# A minibinder against a DUF962 domain-containing protein

The surface that the binder covered was built from helices. It displayed mostly nonpolar side chains, such as leucine, methionine and phenylalanine, along with some polar and basic ones. It belonged to a DUF962 domain-containing protein, of which the sequence here may be a single domain.

Target: MNFRNRDEFWPYFISQHSKPATRKWHFAGTLASLLCLIYSVMFNWRYLFCVPVVAYGIAWYSHFFVEGNVPATFGYPVWSFLCDMKMFGLMLTGKMDEEIKRLGPQLQAY

Starting binder, 71 residues long: QPPPGSPEGKKKAKKAIKLKKLLGITAKKAGKIIKDIIQNPDDEEKVEKNKKKLGKYLVKLIILFIKLLQV

Structure prediction before any mutation:
């Protein structure tokens, strides 16, 4: 599949995170990595090396063992990062279900 | 996504511009703190105070970035 921009990629990204459990794992991984980043800036810069391990390790675990797919990061690392942060924000504000409903027709293409 | 010329589209565009501007201002303030840390490494009290300030600006940058991605 070829995507022209992030907005075109977003419905595909959500289709690859279809299970609520997969999205919850990504939320936890993103939250842990952000807290690790804040801690490293405030207290111990050496924790910067843990940020990518936590972020990608937890996300990839959820794809292989919960969703049963290949992480979109392997093909589209920048857009996957941006879409993951967007998903985190939607889950944090309780708007994820509304967005899935909005995308409904577009998700059926995948 | 609303049409660019519609009232809804113009409102989203104005919000995105405002968030991008706030991100830039906040990033510049964080950069000044980093510069002060680098230039005054032997003042341990000031360095520790500046690290806490930098953490606060990082949180603000994260919040603004997440808001922009939702626009």
């Amino acid at each position: 599949m070829n995507f022209r921009n992030r907005d075109e990629f977003w419905p595909y990204f959500i289709s690859q995170h279809s299970k609520p459990a997969t999205r919850k794992w990504h939320f936890a991984g993103t939250l842990a990595s952000l807290l690790c980043l804040i801690y490293s800036v405030m207290f111990n810069w050496r924790y910067l090396f843990c940020v990518p391990v936590v972020a990608y390790g937890i996300a990839w675990y959820s794809h292989f063992f919960v969703e049963g797919n290949v992480p979109a990061t392997f093909g589209y690392p920048v857009w996957s990062f941006l879409c993951d942060m967007k998903m985190f924000g939607l889950m944090l504000t309780g708007k994820m279900d509304e967005e899935i409903k909005r995308l409904g027709p577009q998700l059926q293409a995948y | 996504q609303p049409p660019p010329g519609s009232p809804e589209g113009k409102k989203k565009a104005k919000k995105a511009i405002k968030l991008k501007k706030l991100l830039g201002i906040t990033a510049k303030k964080a950069g000044k703190i980093i510069k002060d840390i680098i230039q005054n490494p032997d003042d341990e009290e000031k360095v520790e105070k500046n690290k806490k300030k930098l953490g606060k600006y990082l949180v603000k940058l994260i919040i603004l970035f997440i808001k922009l991605l939702q626009v």

Every structure and effect described here was computed, and none was measured. At each step a script mutated the parent sequence, meaning the best design so far, and the variant was compared with that parent.

## The two ends of the binder

We began with Q1S, in the binder's N-terminal loop. The starting design had no reliable placement on the target, so Q1 had no contacts to speak of. The variant came out ahead in the prediction and became the parent sequence. Yet S1 made no lasting contact with the target, so the contacts did not explain the gain.

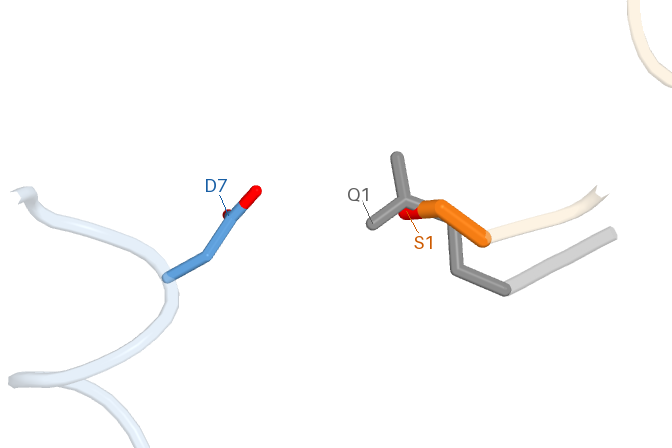
Q1S near target D7, with the old side chain in gray, the new one in orange and the target's residues in blue. These views use one predicted model apiece and draw its polar contacts as dashes; the text goes by what most predictions agree on, which may be fewer bonds.

Q70R came next, near the end of the binder's second helix. Q70 lay against target G89 and hydrogen-bonded to its backbone. The prediction put this variant far behind, and the binder lost its defined position. Glycine leaves the backbone exposed, and a long, charged arginine may have been hard to accommodate there.

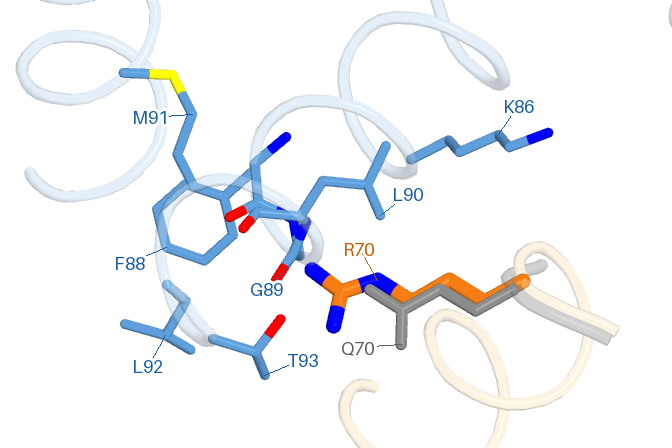
Q70R laid onto the parent's pose, with target K86 and F88 through T93.

With S1I we returned to the loop, where the serine had no stable partner. This variant fell far behind in the prediction, and the model could no longer place it with confidence. Again the contacts offered no explanation.

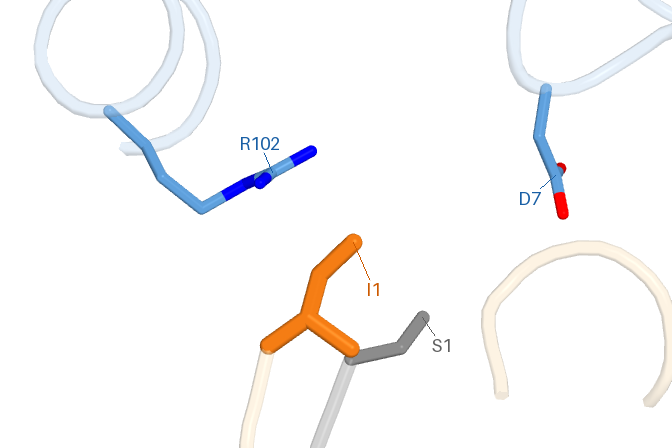
S1I with target D7 and R102.

## Along the binder's second helix

The next step, K51F, replaced a lysine that rested on target M42. The result was far behind the parent sequence in the prediction, with no dependable binding mode. Lysine can lay its flexible carbon chain on a methionine while keeping its charge in water, and a rigid ring may have been a poor substitute.

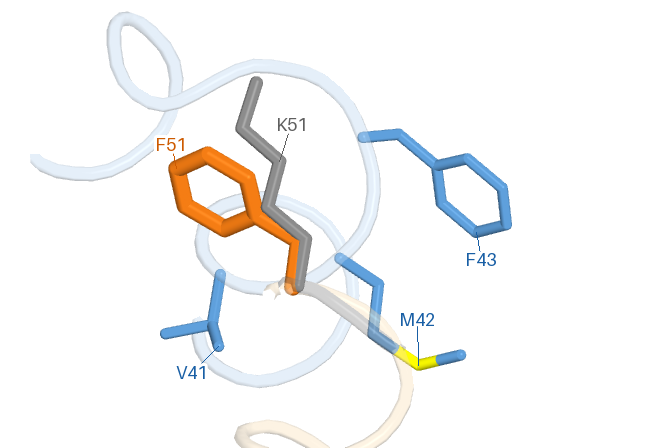
K51F superimposed on the parent's pose, beside target V41, M42 and F43.

F65W enlarged a binder ring that nestled against target F81, L82 and M85. In the prediction it came out far behind, and its placement became uncertain. Tryptophan is also aromatic, but its wider ring probably did not fit the space that phenylalanine filled.

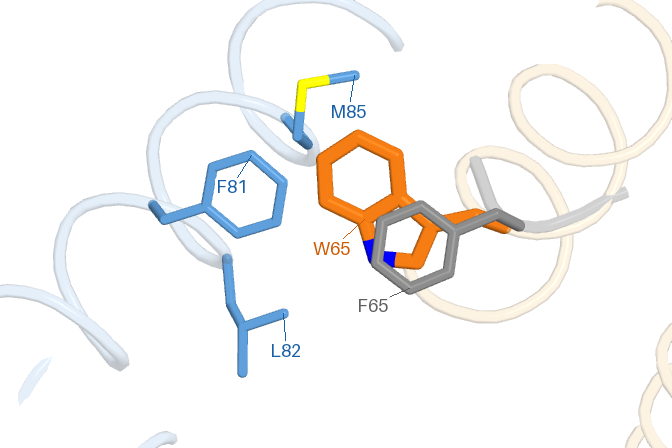
F65W overlaid on the parent's pose, with target F81, L82 and M85.

K51G/L54N changed two binder residues a turn apart, K51 on target M42 and L54 on target V41. The pair landed far behind in the prediction, without a settled position. Both mutations removed nonpolar surface, and both new residues favor helices less, but their effects could not be separated.

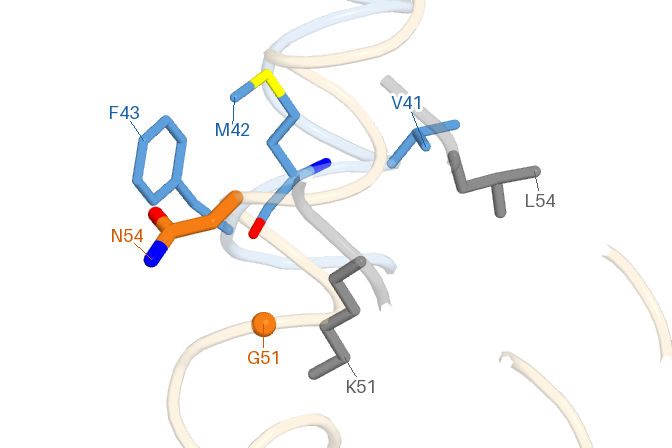
K51G/L54N laid onto the parent's pose, near target V41, M42 and F43.

G55K added a side chain where the binder's glycine only grazed target V41 and M42. The prediction left it far behind, and no clear complex emerged. Lysine was probably too long, or too polar, for a spot so close to nonpolar target residues.

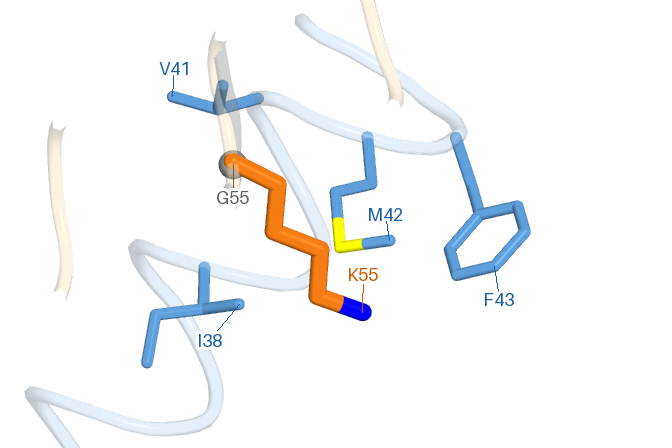
G55K superimposed on the parent's pose, with target I38, V41, M42 and F43.

In V59Y, the residue replaced was a valine that leaned on target I38. This variant ended far behind in the prediction and could not be docked reliably. A likely reason was that tyrosine needed much more room than the compact valine.

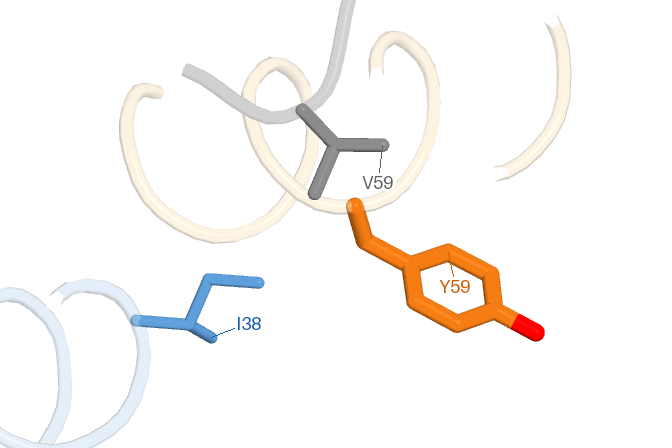
V59Y beside target I38.

G55A revisited the glycine that brushed target V41 and M42. This one came out ahead in the prediction and was carried forward. A55 sat against target M42, while binder K52 lost its contacts with target M42 and F43. A methyl group plausibly filled a gap too small for lysine, and alanine also supports a helix better than glycine does.

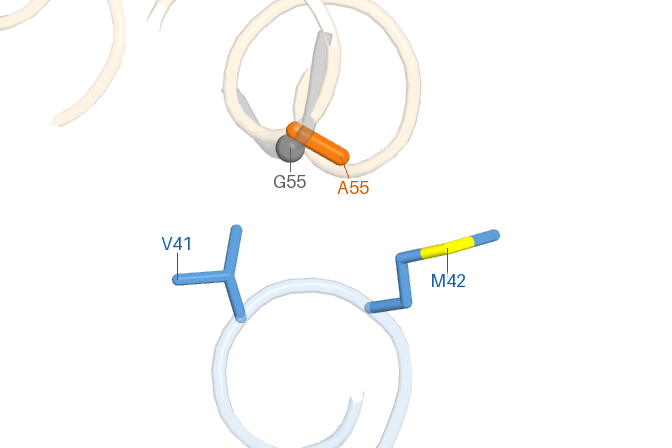
G55A with target V41 and M42.

L58F altered a leucine in contact with target L37 and I38. It finished far behind in the prediction, with its position on the target in doubt. The side chain was still hydrophobic, which suggested that shape and size mattered here too.

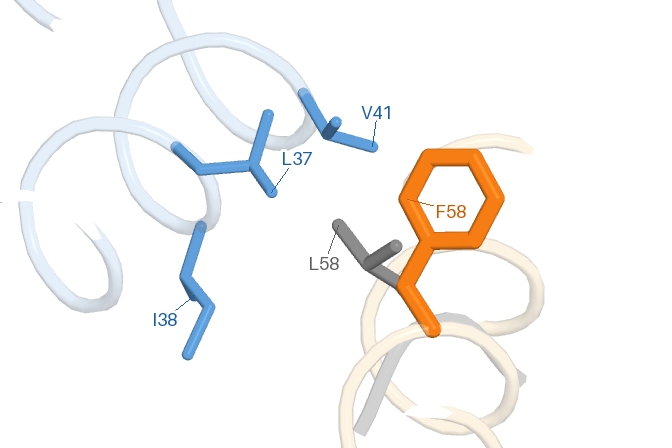
L58F among target L37, I38 and V41.

## From the C-terminal turn to the middle of the interface

Q70M replaced the glutamine, which in the current parent sequence lay against target G89 and L90. The prediction placed the variant far ahead, and it became the new parent. M70 touched the same target residues. Methionine has a similar reach to glutamine but no amide to pull out of water, so it probably suited this nonpolar patch better than either glutamine or arginine.

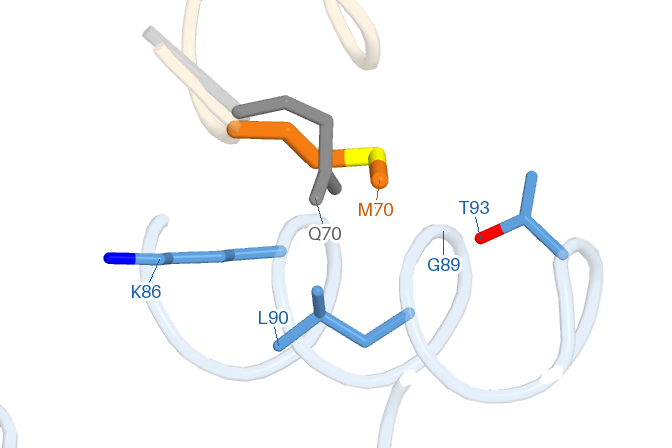
Q70M with target K86, G89, L90 and T93.

L58Y/I62V enlarged one binder residue and shortened another. L58 had touched target L37, I38 and V41, and I62 had touched target L34. Together the mutations came out far behind in the prediction, and the binding mode was no longer clear. A ring at position 58 may again have fitted badly, though the smaller valine could also have contributed.

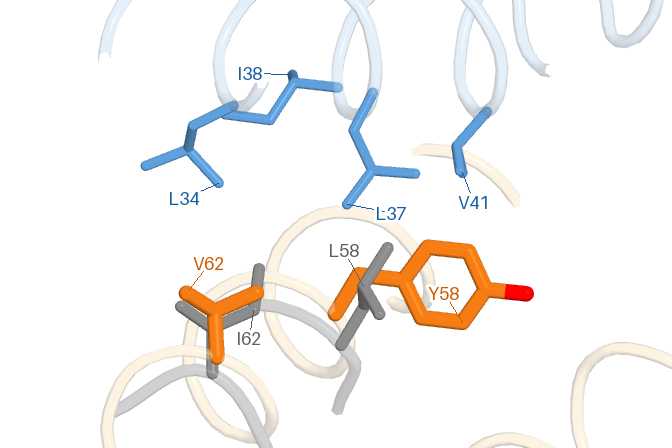
L58Y/I62V with target L34, L37, I38 and V41.

Then came I62F/L69Q, with I62 resting on target L34 and L69 on target L82, M85 and K86. This pair moved ahead in the prediction, and both mutations were kept. F62 retained target L34 and also reached T30 and F88, bridging two stretches of the target chain. Q69 kept the leucine's neighbors and added hydrogen bonding to target R6, including through backbone. Meanwhile binder L58 lost touch with target I38. The broader ring and the new polar contacts were both plausible sources of the gain, and neither was tested alone.

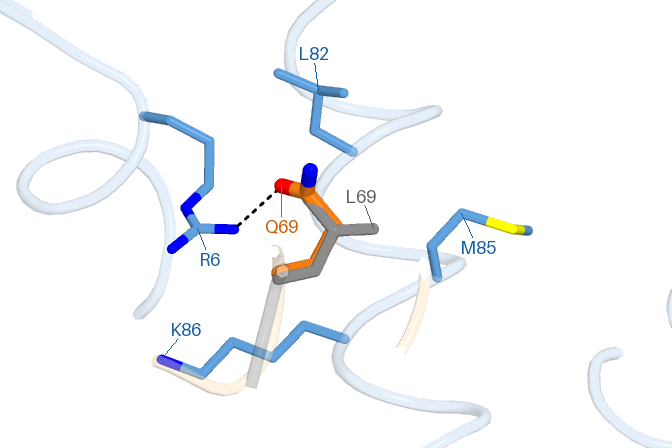
L69Q with target R6, L82, M85 and K86.

## The nonpolar face of the second helix

A55E/L58V changed the alanine on target M42 and the leucine on target L37 and V41. The variant dropped far behind in the prediction and had no trustworthy placement. Glutamate brought length and charge to a tight spot, while valine shortened the reach of position 58. Either could have been responsible.

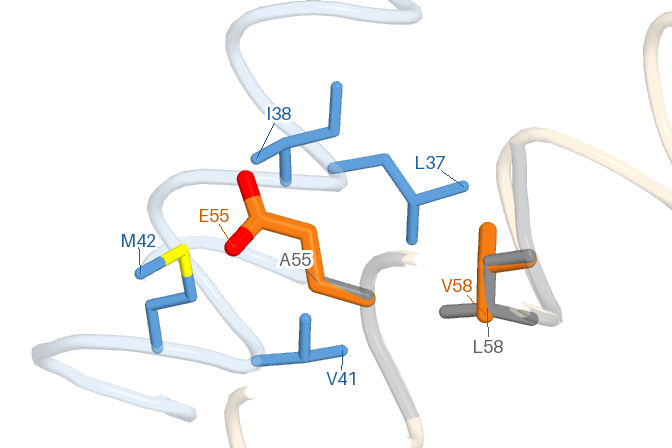
A55E/L58V overlaid on the parent's pose, with target L37, I38, V41 and M42.

V59D swapped the valine on target I38 for an acid of similar size. The prediction set it far behind, with no well-defined complex. An isoleucine offers a carboxylate nothing in return for lost water. Taken with V59Y, this suggested that the position needed to be both compact and nonpolar.

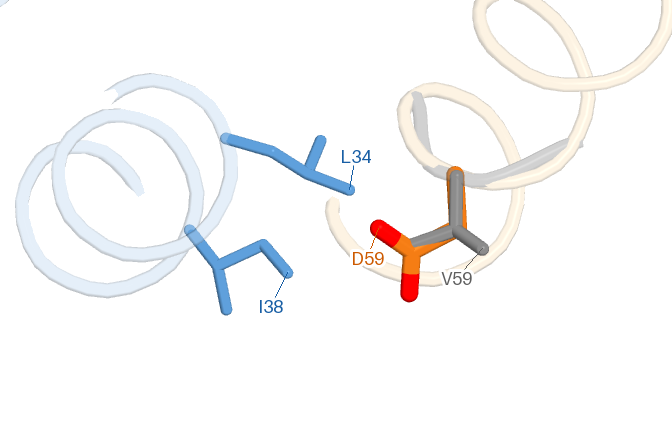
V59D laid onto the parent's pose, near target L34 and I38.

K51Y/F65Y put tyrosines in place of the lysine on target M42 and the phenylalanine on target F81, L82 and M85. Here the variant came out far behind in the prediction, and the model was unsure where it sat. Position 51 may again have rejected a ring, or the hydroxyl at position 65 may have been buried without a partner. This step could not distinguish the two.

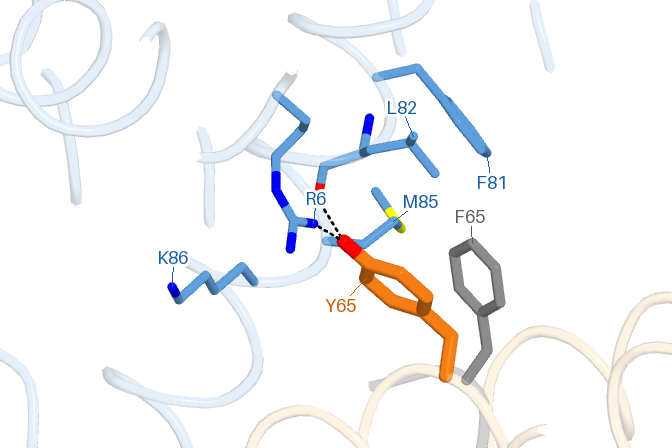
F65Y with target R6, F81, L82, M85 and K86.

I66W replaced an isoleucine seated against target M85 and F88. It trailed far behind the parent sequence in the prediction. The binder still had a defined position, and W66 kept those contacts while extending to target G89, L92 and T93. Touching more of the target therefore did not ensure a better design, perhaps because the large ring disturbed the fit around it.

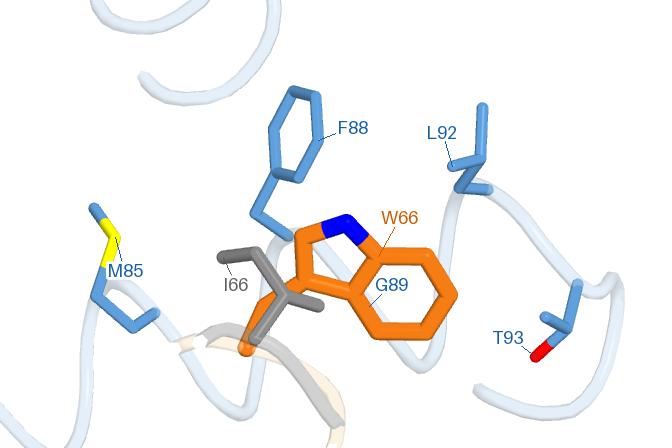
I66W with target M85, F88, G89, L92 and T93.

L58K put a charge in place of the leucine on target L37 and V41. The prediction had this variant far behind, with no secure position on the target. Lysine probably could neither copy leucine's branched shape nor keep its charge solvated between those side chains.

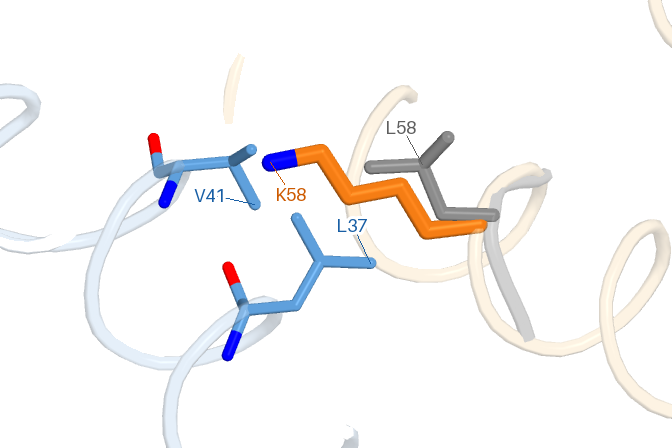
L58K superimposed on the parent's pose, with target L37 and V41.

## What the target asks of a binder

The best design carried Q1S/G55A/I62F/L69Q/Q70M. It came out far ahead of the starting binder in the prediction, with a confidently modelled interface.

Final binder: SPPPGSPEGKKKAKKAIKLKKLLGITAKKAGKIIKDIIQNPDDEEKVEKNKKKLAKYLVKLFILFIKLQMV

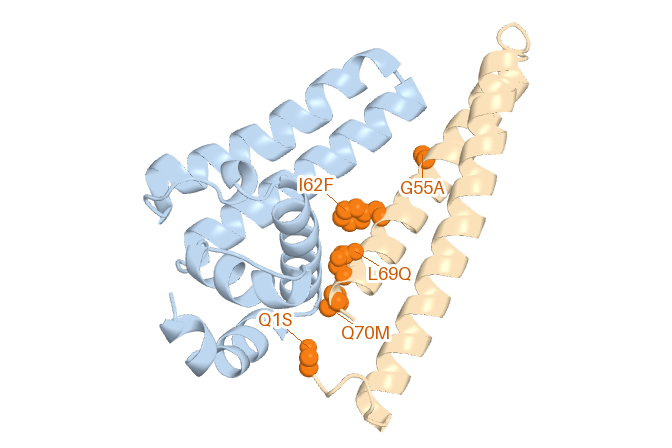
The final complex, with the target in pale blue, the binder in pale orange and the side chains that differ from the start as orange spheres.

The predictions favored one helix presenting a closely fitted, mostly nonpolar face. At one end, they favored a flexible lysine at binder position 51 and a small alanine at 55, both on target M42. Next to these, binder L54 covered target V41, binder L58 covered target L37 and V41, and a compact valine at 59 met target I38. Position 54 was changed only in a pair, so its requirements were less certain.

Further along, the favored design had phenylalanine at 62 against target T30, L34 and F88, and another at 65 against target F81, L82 and M85. A medium-sized isoleucine at 66 lay on target M85 and F88. Glutamine at 69 supplied the polar contact with target R6, though its support came only jointly with F62. Methionine at 70, over target G89 and L90, gave the largest class of gain from a single mutation. Serine at position 1 was also preferred, for no visible structural reason.

The predictions disfavored introducing charge at binder positions 55, 58, 59 and 70, aromatic rings at 51, 58 and 59, and tryptophan at 65 or 66. Across this surface, they favored nonpolar side chains sized to the available space, with a hydrogen-bonding group where the target offered a partner.